A binder for this site on a Ca-activated chloride channel family protein from Pseudomonadota faces a mixed surface, made largely of loops, where nonpolar side chains lie among charged groups and exposed backbone. Covering nonpolar atoms is favorable, but every polar group buried with them gives up water and needs a new partner.

Target sequence: MASQPIEVTEPEVTVAAPAQVRIGDPIPVTWTGTVSGNDYVTIVPLGTAEGTRESHFRVRDKQEDTLSAPSQTGLYEVRYVLDEGDRTLARTQVEVLAEDAALQSGATLEAPERAAAGSTVEIGWSVAERSADQRITIARADQAIFTWASAVKIEGEGPVSLTLPDDPGAYEIRFLDLTAQDVLARKTIAVE

Starting minibinder, 83 residues: MRLIIEYRGRRYEYPFRDPRLARELAAAILAAKRRNGYPDEAVNARLNEALRKAARAGEISQSVADFISRVAFSKSPFEVRVQ

Predicted complex (target, then binder):
């Protein structure tokens, strides 16, 4: 009786990592469908040649481990790589942000695109979670993120009234959370 | 001269060519630290001015200025000095 060859389809491997991390953060990675314990997971700049091995770990009999975030900002790719032949079996993109960057929060701002210098405007806002100290601020566009020309602390519900600077120019309305040390939302405004 | 910040177990060092700008920024950060995470307008304005001066002089990047503004009004302990 002749034996029949067994044809195996492509391995079904998945890999997952956070969409964004900061320089200096550990990057938690999970995967499924391990082919060999000698396979490895690595992170490289997006577009890097296949088979390039930077910071990495071997998958062994685990389903999770961590990578060290790269030391430069930009778009990266986390790759699960078959040890034999260095073929990437799964990949996911990770954006590496500056050490002090804010991550996306889902908050919104509703404000005019431009307004008269010295006028008072209403700023609508929403946020997934309130904290003890959240503020709607206005700052020059080139001003350090946690400084402002003026600010209104959010105390209740509904829009806040914000008086615009007297000096015309490019400004930014910033929704800040001083409890969490985050920038929740940003919107440019031309002060005329 | 170096501006040194120790925050959440990490040490950040920023070389300055102009020691006056480093001292001015450190003083502004110390004034903010005394507010213990409850900034008022005068302290915010002072920090803003010191950061803008340092950034315009090329002593720090915008990213570093943003970070320092985040640390200066933090409710977490930090230390700042020039060396």
């Amino acid at each position: 009786m002749a034996s029949q060859p067994i044809e195996v389809t492509e391995p079904e491997v998945t890999v997952a990592a956070p969409a964004q991390v900061r320089i200096g953060d550990p990057i938690p990675v999970t995967w499924t469908g391990t082919v060999s314990g000698n396979d490895y997971v690595t992170i490289v700049p997006l577009g890097t040649a296949e088979g390039t091995r930077e910071s990495h770990f071997r998958v062994r009999d685990k389903q999770e481990d961590t990578l060290s975030a790269p030391s430069q900002t930009g778009l990266y790719e986390v790759r699960y790589v078959l040890d034999e032949g260095d073929r990437t079996l799964a990949r996911t993109q990770v954006e590496v942000l500056a050490e002090d960057a804010a991550l996306q929060s889902g908050a919104t701002l509703e404000a005019p695109e431009r307004a008269a210098a010295g006028s008072t405007v209403e700023i609508g806002w929403s946020v997934a979670e309130r904290s003890a100290d959240q503020r709607i601020t206005i700052a020059r566009a080139d001003q350090a993120i946690f400084t402002w020309a003026s600010a209104v602390k959010i105390e209740g519900e509904g829009p806040v009234s914000l008086t615009l600077p007297d000096d015309p120019g490019a400004y930014e309305i910033r929704f800040l959370d001083l409890t969490a040390q985050d920038v929740l939302a940003r919107k440019t405004i031309a002060v005329e | 001269m170096r501006l040194i910040i120790e925050y959440r177990g990490r040490r950040y060092e920023y070389p300055f060519r102009d020691p006056r700008l480093a001292r001015e920024l450190a003083a502004a950060i110390l004034a903010a630290k005394r507010r213990n995470g409850y900034p008022d307008e005068a302290v915010n304005a002072r920090l803003n001015e010191a950061l803008r001066k340092a950034a315009r002089a090329g002593e720090i990047s915008q990213s570093v200025a943003d970070f320092i503004s985040r640390v200066a009004f933090s409710k977490s302990p930090f230390e700042v000095r020039v060396q």

All structures and binding effects here are computed predictions, and none comes from experiment. Each round edits the binder that is the running best, and its edits are carried forward only if the prediction improves.

## Round 1

Q: Leu51, in helix 2, grazes target Ala144 and Thr147. What is the binding outcome of Leu51 to Phe?

A: Predicted binding is essentially unchanged, so Leu51 stays. The ring rests against both residues and the binder shifts, gaining hydrogen bonds to target Gly47 and Glu77 but losing its links to Glu99. These changes may cancel out.

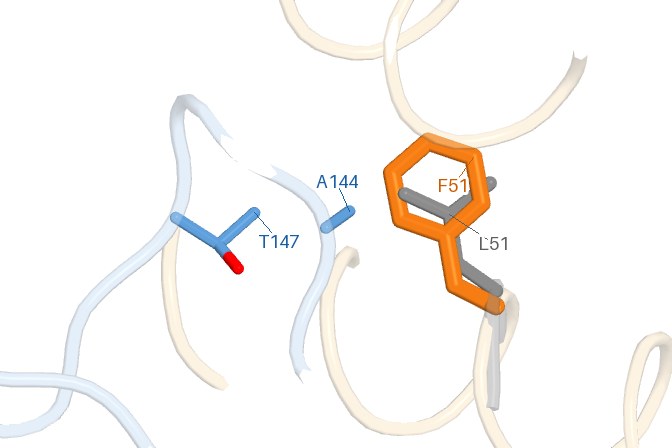
Leu51 to Phe near target Ala144 and Thr147, with the old binder laid onto the new pose, the old side chain gray, the new one orange and target residues blue. In every panel, a dashed line is a polar contact in that particular model; the text follows the consensus of the predictions, so the two can differ.

## Round 2

Q: Asn48, in helix 2, hydrogen-bonds to target Gln143 and touches Thr147. Arg70, in helix 3, contacts target Phe146 and Gln181. How does a variant with Asn48 to Ile and Arg70 to Ala compare with the running best?

A: It is predicted to bind more weakly and is dropped. Its placement is uncertain, but alanine probably leaves target Phe146 less covered, and isoleucine offers nothing polar to Gln143.

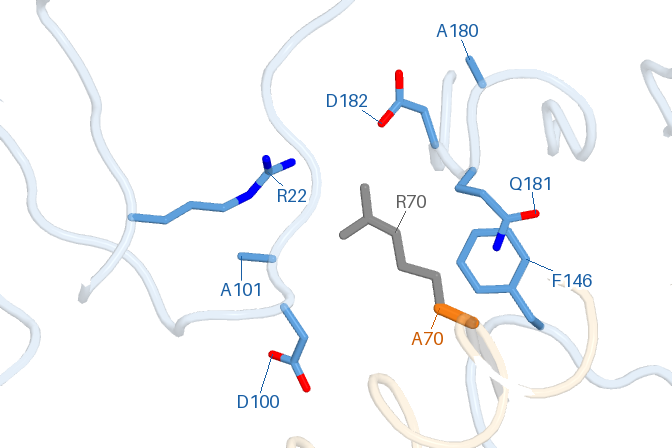
Arg70 to Ala, laid onto the earlier pose, near target Arg22, Phe146 and Gln181.

## Round 3

Q: In helix 3, Gln62 brushes target residues Asp142 through Ala144, while Asp66 and Ser69 hydrogen-bond to the target backbone at Ile145 and Phe146. Do Gln62 to Tyr, Asp66 to Tyr and Ser69 to Tyr make the association less stable?

A: Yes, the modelled association is less stable, and the edits are discarded. No reliable pose emerges. Three large rings may not fit where the helix runs close to target backbone.

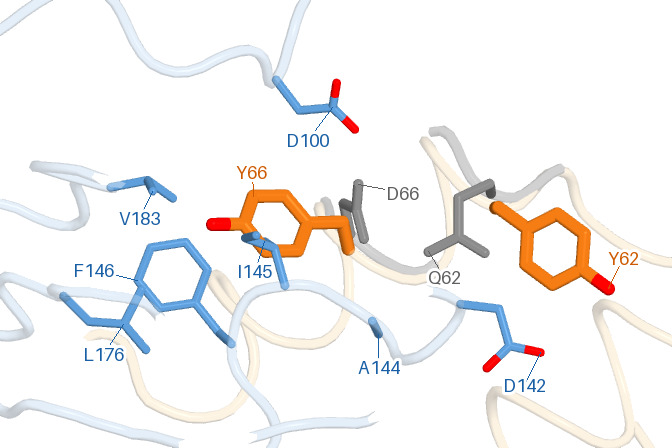
Asp66 to Tyr and Gln62 to Tyr, laid onto the earlier pose, near target Asp142, Ile145 and Phe146.

## Round 4

Q: Arg10, in strand 2, forms a salt bridge with target Glu99, and Asp66 bonds to the backbone of target Ile145. Are Arg10 to Lys and Asp66 to Ser predicted to give a better binder?

A: No, it is predicted to be comparable, and neither edit is kept. Lys10 loses the salt bridge, while Ser66 preserves the backbone bond and also touches target Asp100. This suggests that position 66 need not be charged.

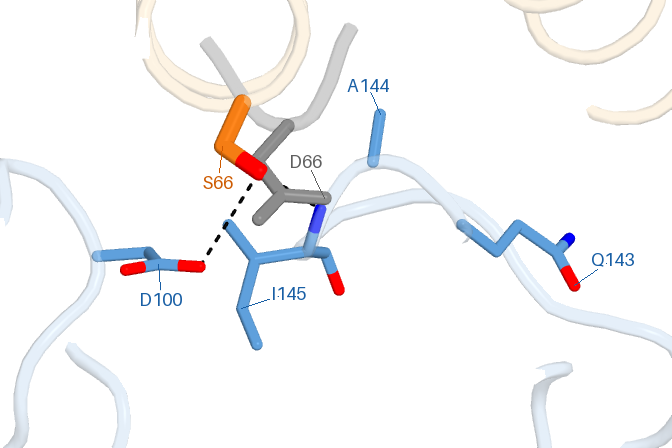
Asp66 to Ser near target Asp100 and Ile145.

## Round 5

Q: Asn48 contacts target Gln143 and Thr147. Arg70 lies against target Phe146 and Gln181, near the like charge of target Arg22. What is the binding outcome of Asn48 to His with Arg70 to Met?

A: Predicted binding improves, making this the running best. His48 keeps both neighbors without the hydrogen bond, and Met70 keeps Phe146 and Gln181 while adding target Leu75. The binder shifts, moving strand 2 from target Glu99 to Pro45 and Gly47. Removing a repulsion while retaining a long side chain may help, though neither edit is tested alone.

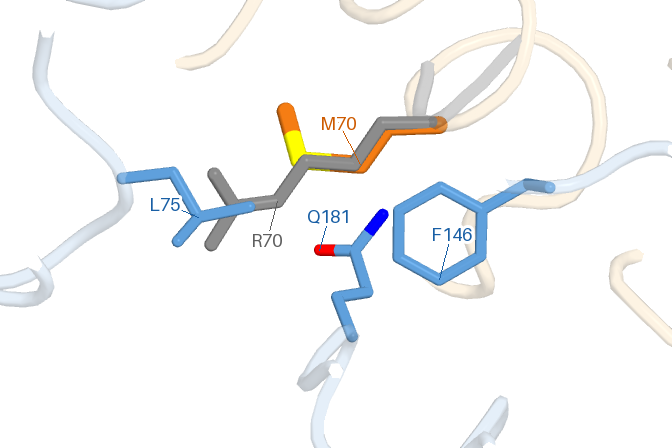
Arg70 to Met, with the old binder laid onto the new pose, near target Leu75, Phe146 and Gln181.

## Round 6

Q: Ser63, in helix 3, now hydrogen-bonds to target Glu77. How does the Ser63 to Glu variant bind compared with the running best?

A: It is predicted to bind far more weakly, so Ser63 stays. The variant cannot be placed reliably. The likely cause is that a small hydrogen-bond donor becomes a longer, negative side chain facing another carboxylate.

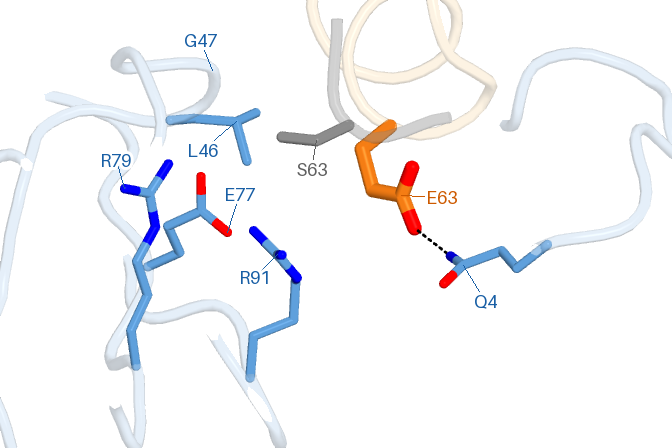
Ser63 to Glu near target Glu77, Arg79 and Arg91.

## Round 7

Q: Phe67, in helix 3, rests on target Leu46 and Gly47. Does Phe67 to Tyr make the association less stable?

A: No, the computed association becomes more stable, and Tyr67 is carried forward. The ring keeps the same partners, while elsewhere binder Arg10, Leu47 and Ser61 gain contacts with target Gln72, Thr147 and Glu50, respectively. The added hydroxyl shows no bond to the target, so the benefit may be indirect.

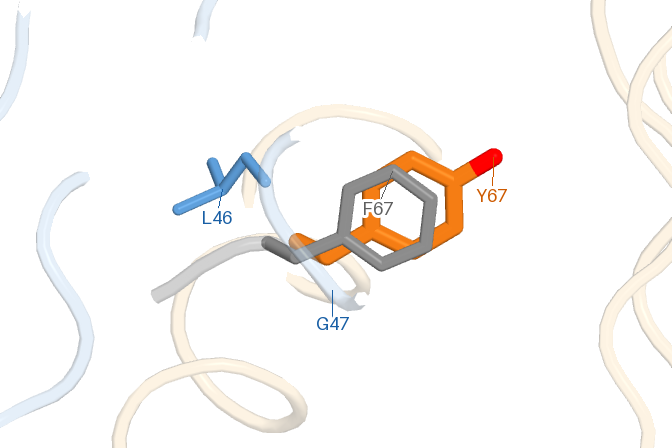
Phe67 to Tyr beside target Leu46 and Gly47.

## Round 8

Q: Tyr7, in strand 1, touches and hydrogen-bonds to target Gln181. Ser63 bonds to target Gly47, Glu77 and Arg79. Are Tyr7 to Gln and Ser63 to Asn predicted to give a better binder?

A: No, it is predicted to be far worse and is set aside. Gln7 finds no lasting partner, Asn63 keeps the bonds to target Gly47 and Glu77 but not Arg79, and binder Phe73 leaves target Phe146 and Trp148. These losses may add up, but neither edit can be singled out.

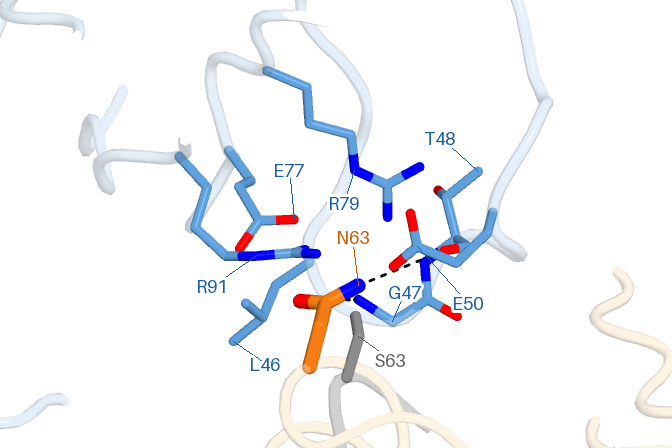
Ser63 to Asn near target Gly47, Glu77 and Arg79.

## Round 9

Q: Neither Asp40, in helix 2, nor Ser76, in a loop, touches the target consistently. What is the binding outcome of Asp40 to Ile with Ser76 to Ile?

A: Predicted binding is impaired, and the running best stands. Ile40 meets target Arg135 and Trp148, and Ile76 just reaches target Gln181. However, binder Pro39 loses target Leu178, and binder Phe73 loses both aromatic partners, so the new contacts may displace more useful ones.

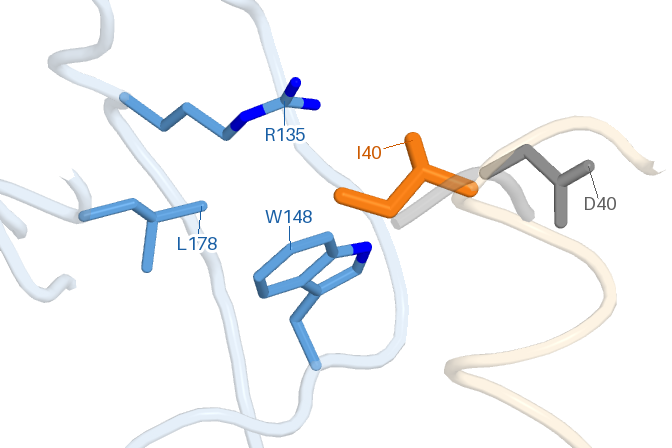
Asp40 to Ile near target Arg135, Trp148 and Leu178.

## Round 10

Q: Tyr7 bonds to target Gln181, and Phe73, in helix 3, lies against target Phe146 and Trp148. How does a variant with Tyr7 to Asn and Phe73 to Met compare with the running best?

A: It is predicted to bind more tightly and becomes the running best. Asn7 keeps the hydrogen bond, and Met73 reaches target Leu178 as well as both rings. Binder Asp40 gains a salt bridge with target Arg135, and binder Arg8 engages target Ala180 and Gln181. Flexible methionine may fit this nonpolar patch better, though the gain belongs to the pair.

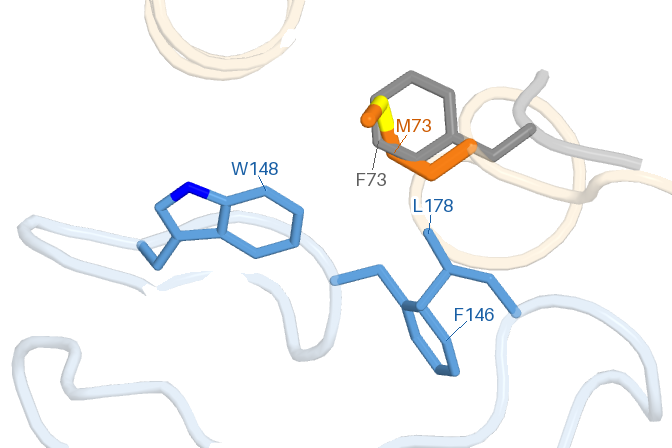
Phe73 to Met beside target Phe146, Trp148 and Leu178.

## Round 11

Q: Ser63 bonds to target Gly47 and Glu77, and Tyr67 covers target Leu46 and Gly47. Do Ser63 to Asn and Tyr67 to Phe make the association less stable?

A: No, predicted stability is about the same, and the running best is retained. Asn63 bonds to target Glu77 and Gln93, and both new residues touch target Leu46. Asparagine seems tolerable in this setting, perhaps because it remains a neutral donor.

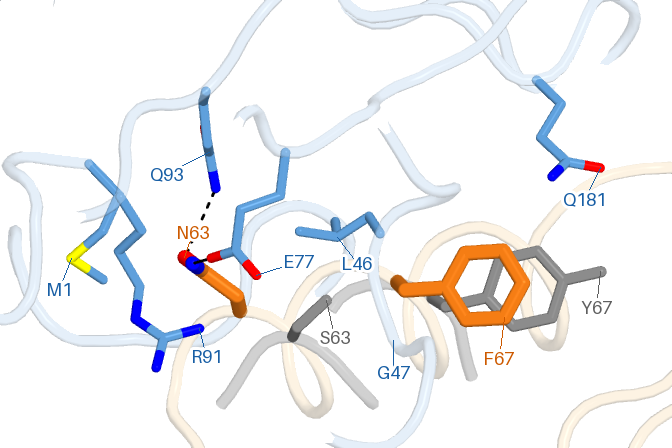
Ser63 to Asn and Tyr67 to Phe near target Leu46, Glu77 and Gln93.

## Round 12

Q: Arg8, in a loop, contacts target Ala180 and Gln181. Asn44, in helix 2, hydrogen-bonds to the target backbone at Phe146 and Trp148. Are Arg8 to Leu and Asn44 to Ile predicted to give a better binder?

A: No, it is predicted to be much worse and is rejected. There is no dependable pose to inspect, but neither new side chain can hydrogen-bond, which probably leaves target backbone groups without partners.

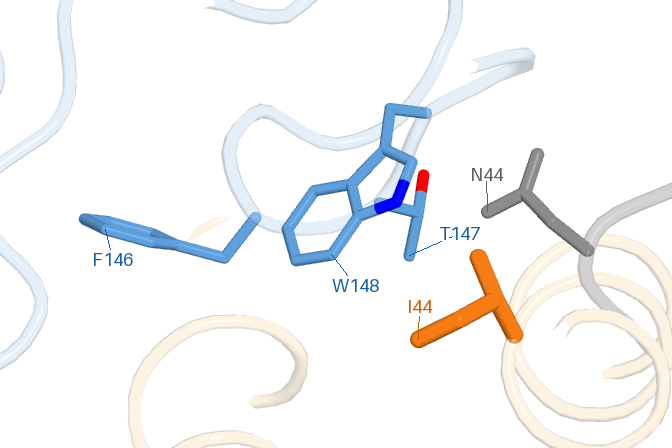
Asn44 to Ile near target Phe146, Thr147 and Trp148.

## Round 13

Q: Arg8 bonds to the backbone of target Ala180, Arg35 in helix 1 skims target Leu178, and Ser61 in a loop bonds to target Glu50. What is the binding outcome of Arg8 to Lys, Arg35 to Gln and Ser61 to Phe?

A: Modelled binding is impaired, so none is kept. Lys8 bonds to target Gln181 instead, Gln35 has no stable contact, and Phe61 leans on target Glu50 and Arg91 without a hydrogen bond. The lost polar contacts may outweigh the added packing.

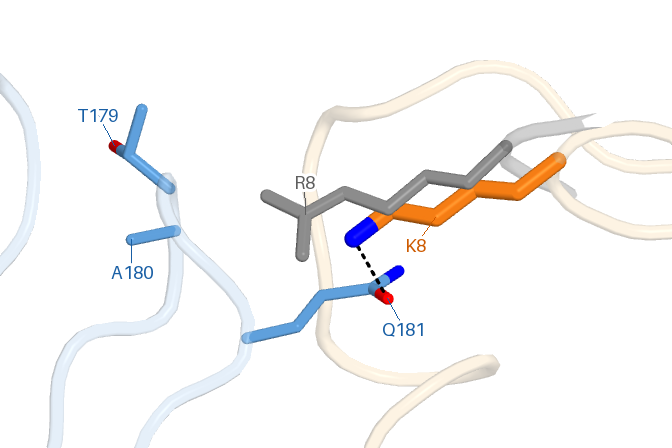
Arg8 to Lys near target Thr179, Ala180 and Gln181.

## Round 14

Q: Leu47, in helix 2, touches target Thr147, Ser63 bonds to target Gly47 and Glu77, and Met70 meets target Phe146 and Gln181. How does a variant with Leu47 to Tyr, Ser63 to His and Met70 to Ile compare with the running best?

A: It is expected to bind far more weakly and is dropped. Its pose is unresolved. Rings at positions 47 and 63 could crowd the interface, and branched isoleucine may lack methionine's reach.

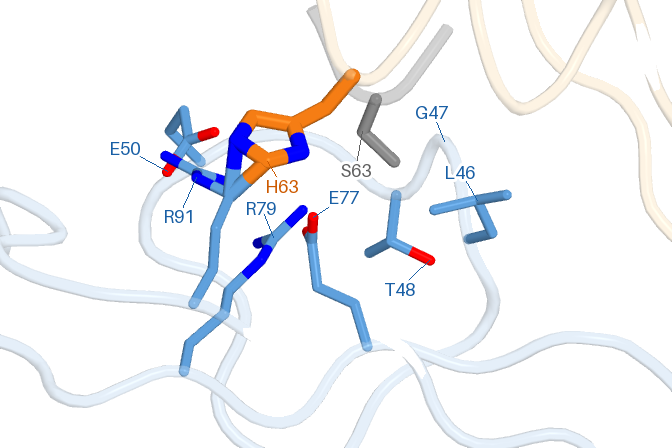
Ser63 to His near target Gly47, Glu77 and Arg79.

## Round 15

Q: Val64, in helix 3, lightly contacts target Gly47 and Thr48, and Asp66 bonds to the backbone of target Ile145. Do Val64 to Glu and Asp66 to Met make the association less stable?

A: Yes, it is predicted to be much less stable, and both edits are discarded. The geometry is uncertain, but methionine cannot supply the side-chain bond that aspartate and serine make, and burying Glu64 could add a further cost.

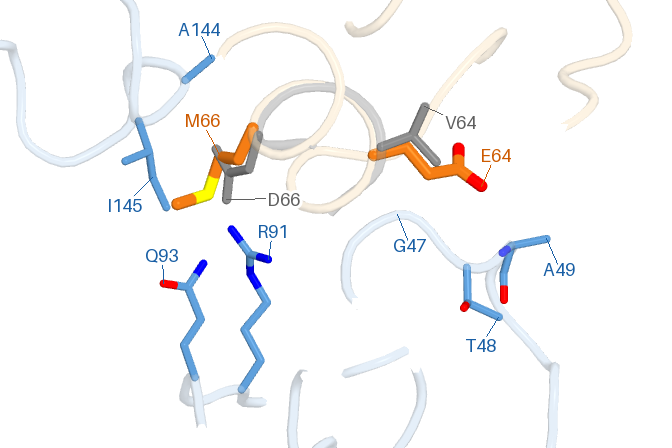
Asp66 to Met and Val64 to Glu, laid onto the earlier pose, near target Gly47, Thr48 and Ile145.

## Round 16

Q: Gln62 grazes target residues Asp142 through Ala144, Tyr67 covers target Leu46 and Gly47, and Ser74, in a loop, hydrogen-bonds to target Leu178 and Gln181. Are Gln62 to Tyr, Tyr67 to Phe and Ser74 to Asn predicted to give a better binder?

A: No, it is predicted to be far worse, and the running best stands. No trustworthy pose is found. Since Phe67 is tolerated in round 11, extra bulk at position 62 or 74 is the likelier cause.

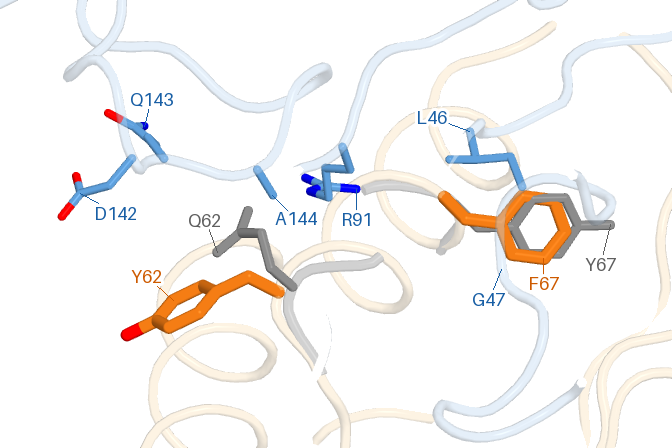
Gln62 to Tyr and Tyr67 to Phe, laid onto the earlier pose, near target Leu46, Gly47 and Asp142.

## Round 17

Q: Ser63 bonds to target Gly47 and Glu77, and Ser69 to the backbone of target Phe146. Lys75, in a loop, forms a salt bridge with target Asp133. What is the binding outcome of Ser63 to Asp, Ser69 to Thr and Lys75 to Ile?

A: Predicted binding is severely impaired, so none is adopted. The new contacts cannot be read reliably. Asp63 plausibly repels target Glu77, echoing round 6, though the lost salt bridge or threonine's extra methyl may contribute.

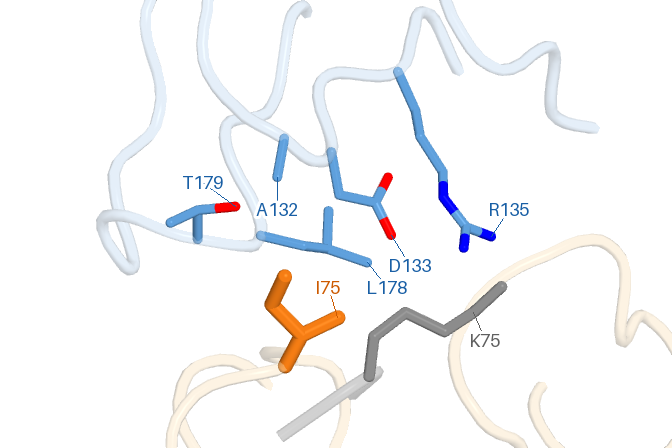
Lys75 to Ile near target Asp133, Arg135 and Leu178.

## Round 18

Q: Asn7 bonds to target Gln181, Tyr67 rests on target Leu46 and Gly47, and Ser76 bonds to the backbone of target Thr179. Do Asn7 to Gln, Tyr67 to Phe and Ser76 to Ile make the association less stable?

A: No, the computed association becomes more stable, and all three are kept. Gln7 and Phe67 retain their partners, while Ile76 trades the hydrogen bond for packing against target Gln181. Binder Glu41 and Gln62 gain bonds to target Trp148 and Asp142. Each new residue also appears in a rejected variant, so its value probably depends on the surrounding sequence.

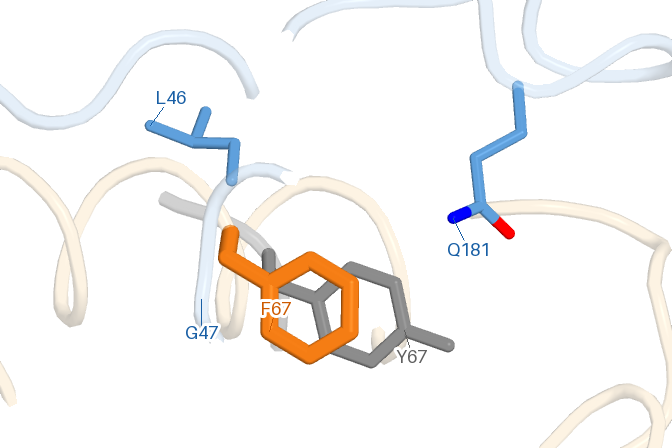
Tyr67 to Phe, shown with target Leu46, Gly47 and Gln181.

## The resulting design

The round 18 variant is the overall best, predicted to bind far better than the start. Its net edits are Tyr7 to Gln, Asn48 to His, Arg70 to Met, Phe73 to Met and Ser76 to Ile, and its interface is modelled with confidence.

Final sequence: MRLIIEQRGRRYEYPFRDPRLARELAAAILAAKRRNGYPDEAVNARLHEALRKAARAGEISQSVADFISMVAMSKIPFEVRVQ

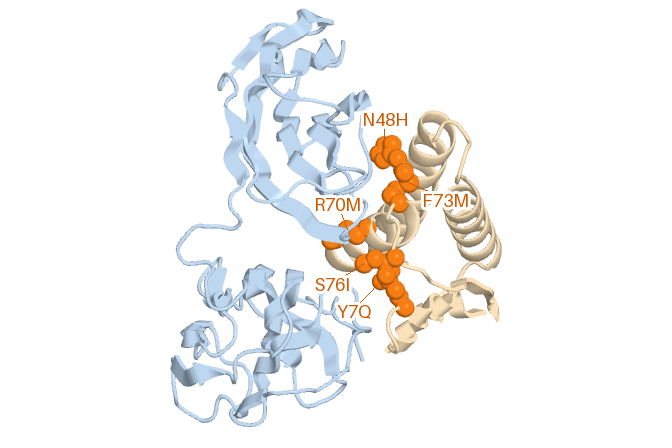
The final complex, with the target pale blue, the binder pale orange and side chains that differ from the start as orange spheres.

## What this target wants

The predictions favor flexible nonpolar side chains at binder positions 70 and 73, which together cover target Phe146 and Trp148. Binder Leu47 and His48 lie against target Thr147, and an aromatic ring at position 67 covers target Leu46 and Gly47.

Around this packing, they favor compact polar side chains: binder Asn44, Asp66 and Ser69 for the target backbone at Ile145, Phe146 and Trp148, and a small neutral donor at position 63 for target Glu77. Binder Asp40 pairs with target Arg135, while binder Gln7, Ser74 and Ile76 surround target Gln181.

The clearest thing to avoid is negative charge at position 63. Combined edits also argue, less directly, against large rings at positions 62, 63, 66 and 69, a shortened side chain at 70, and nonpolar replacements at 44 or 66 that give up hydrogen bonds to the target backbone.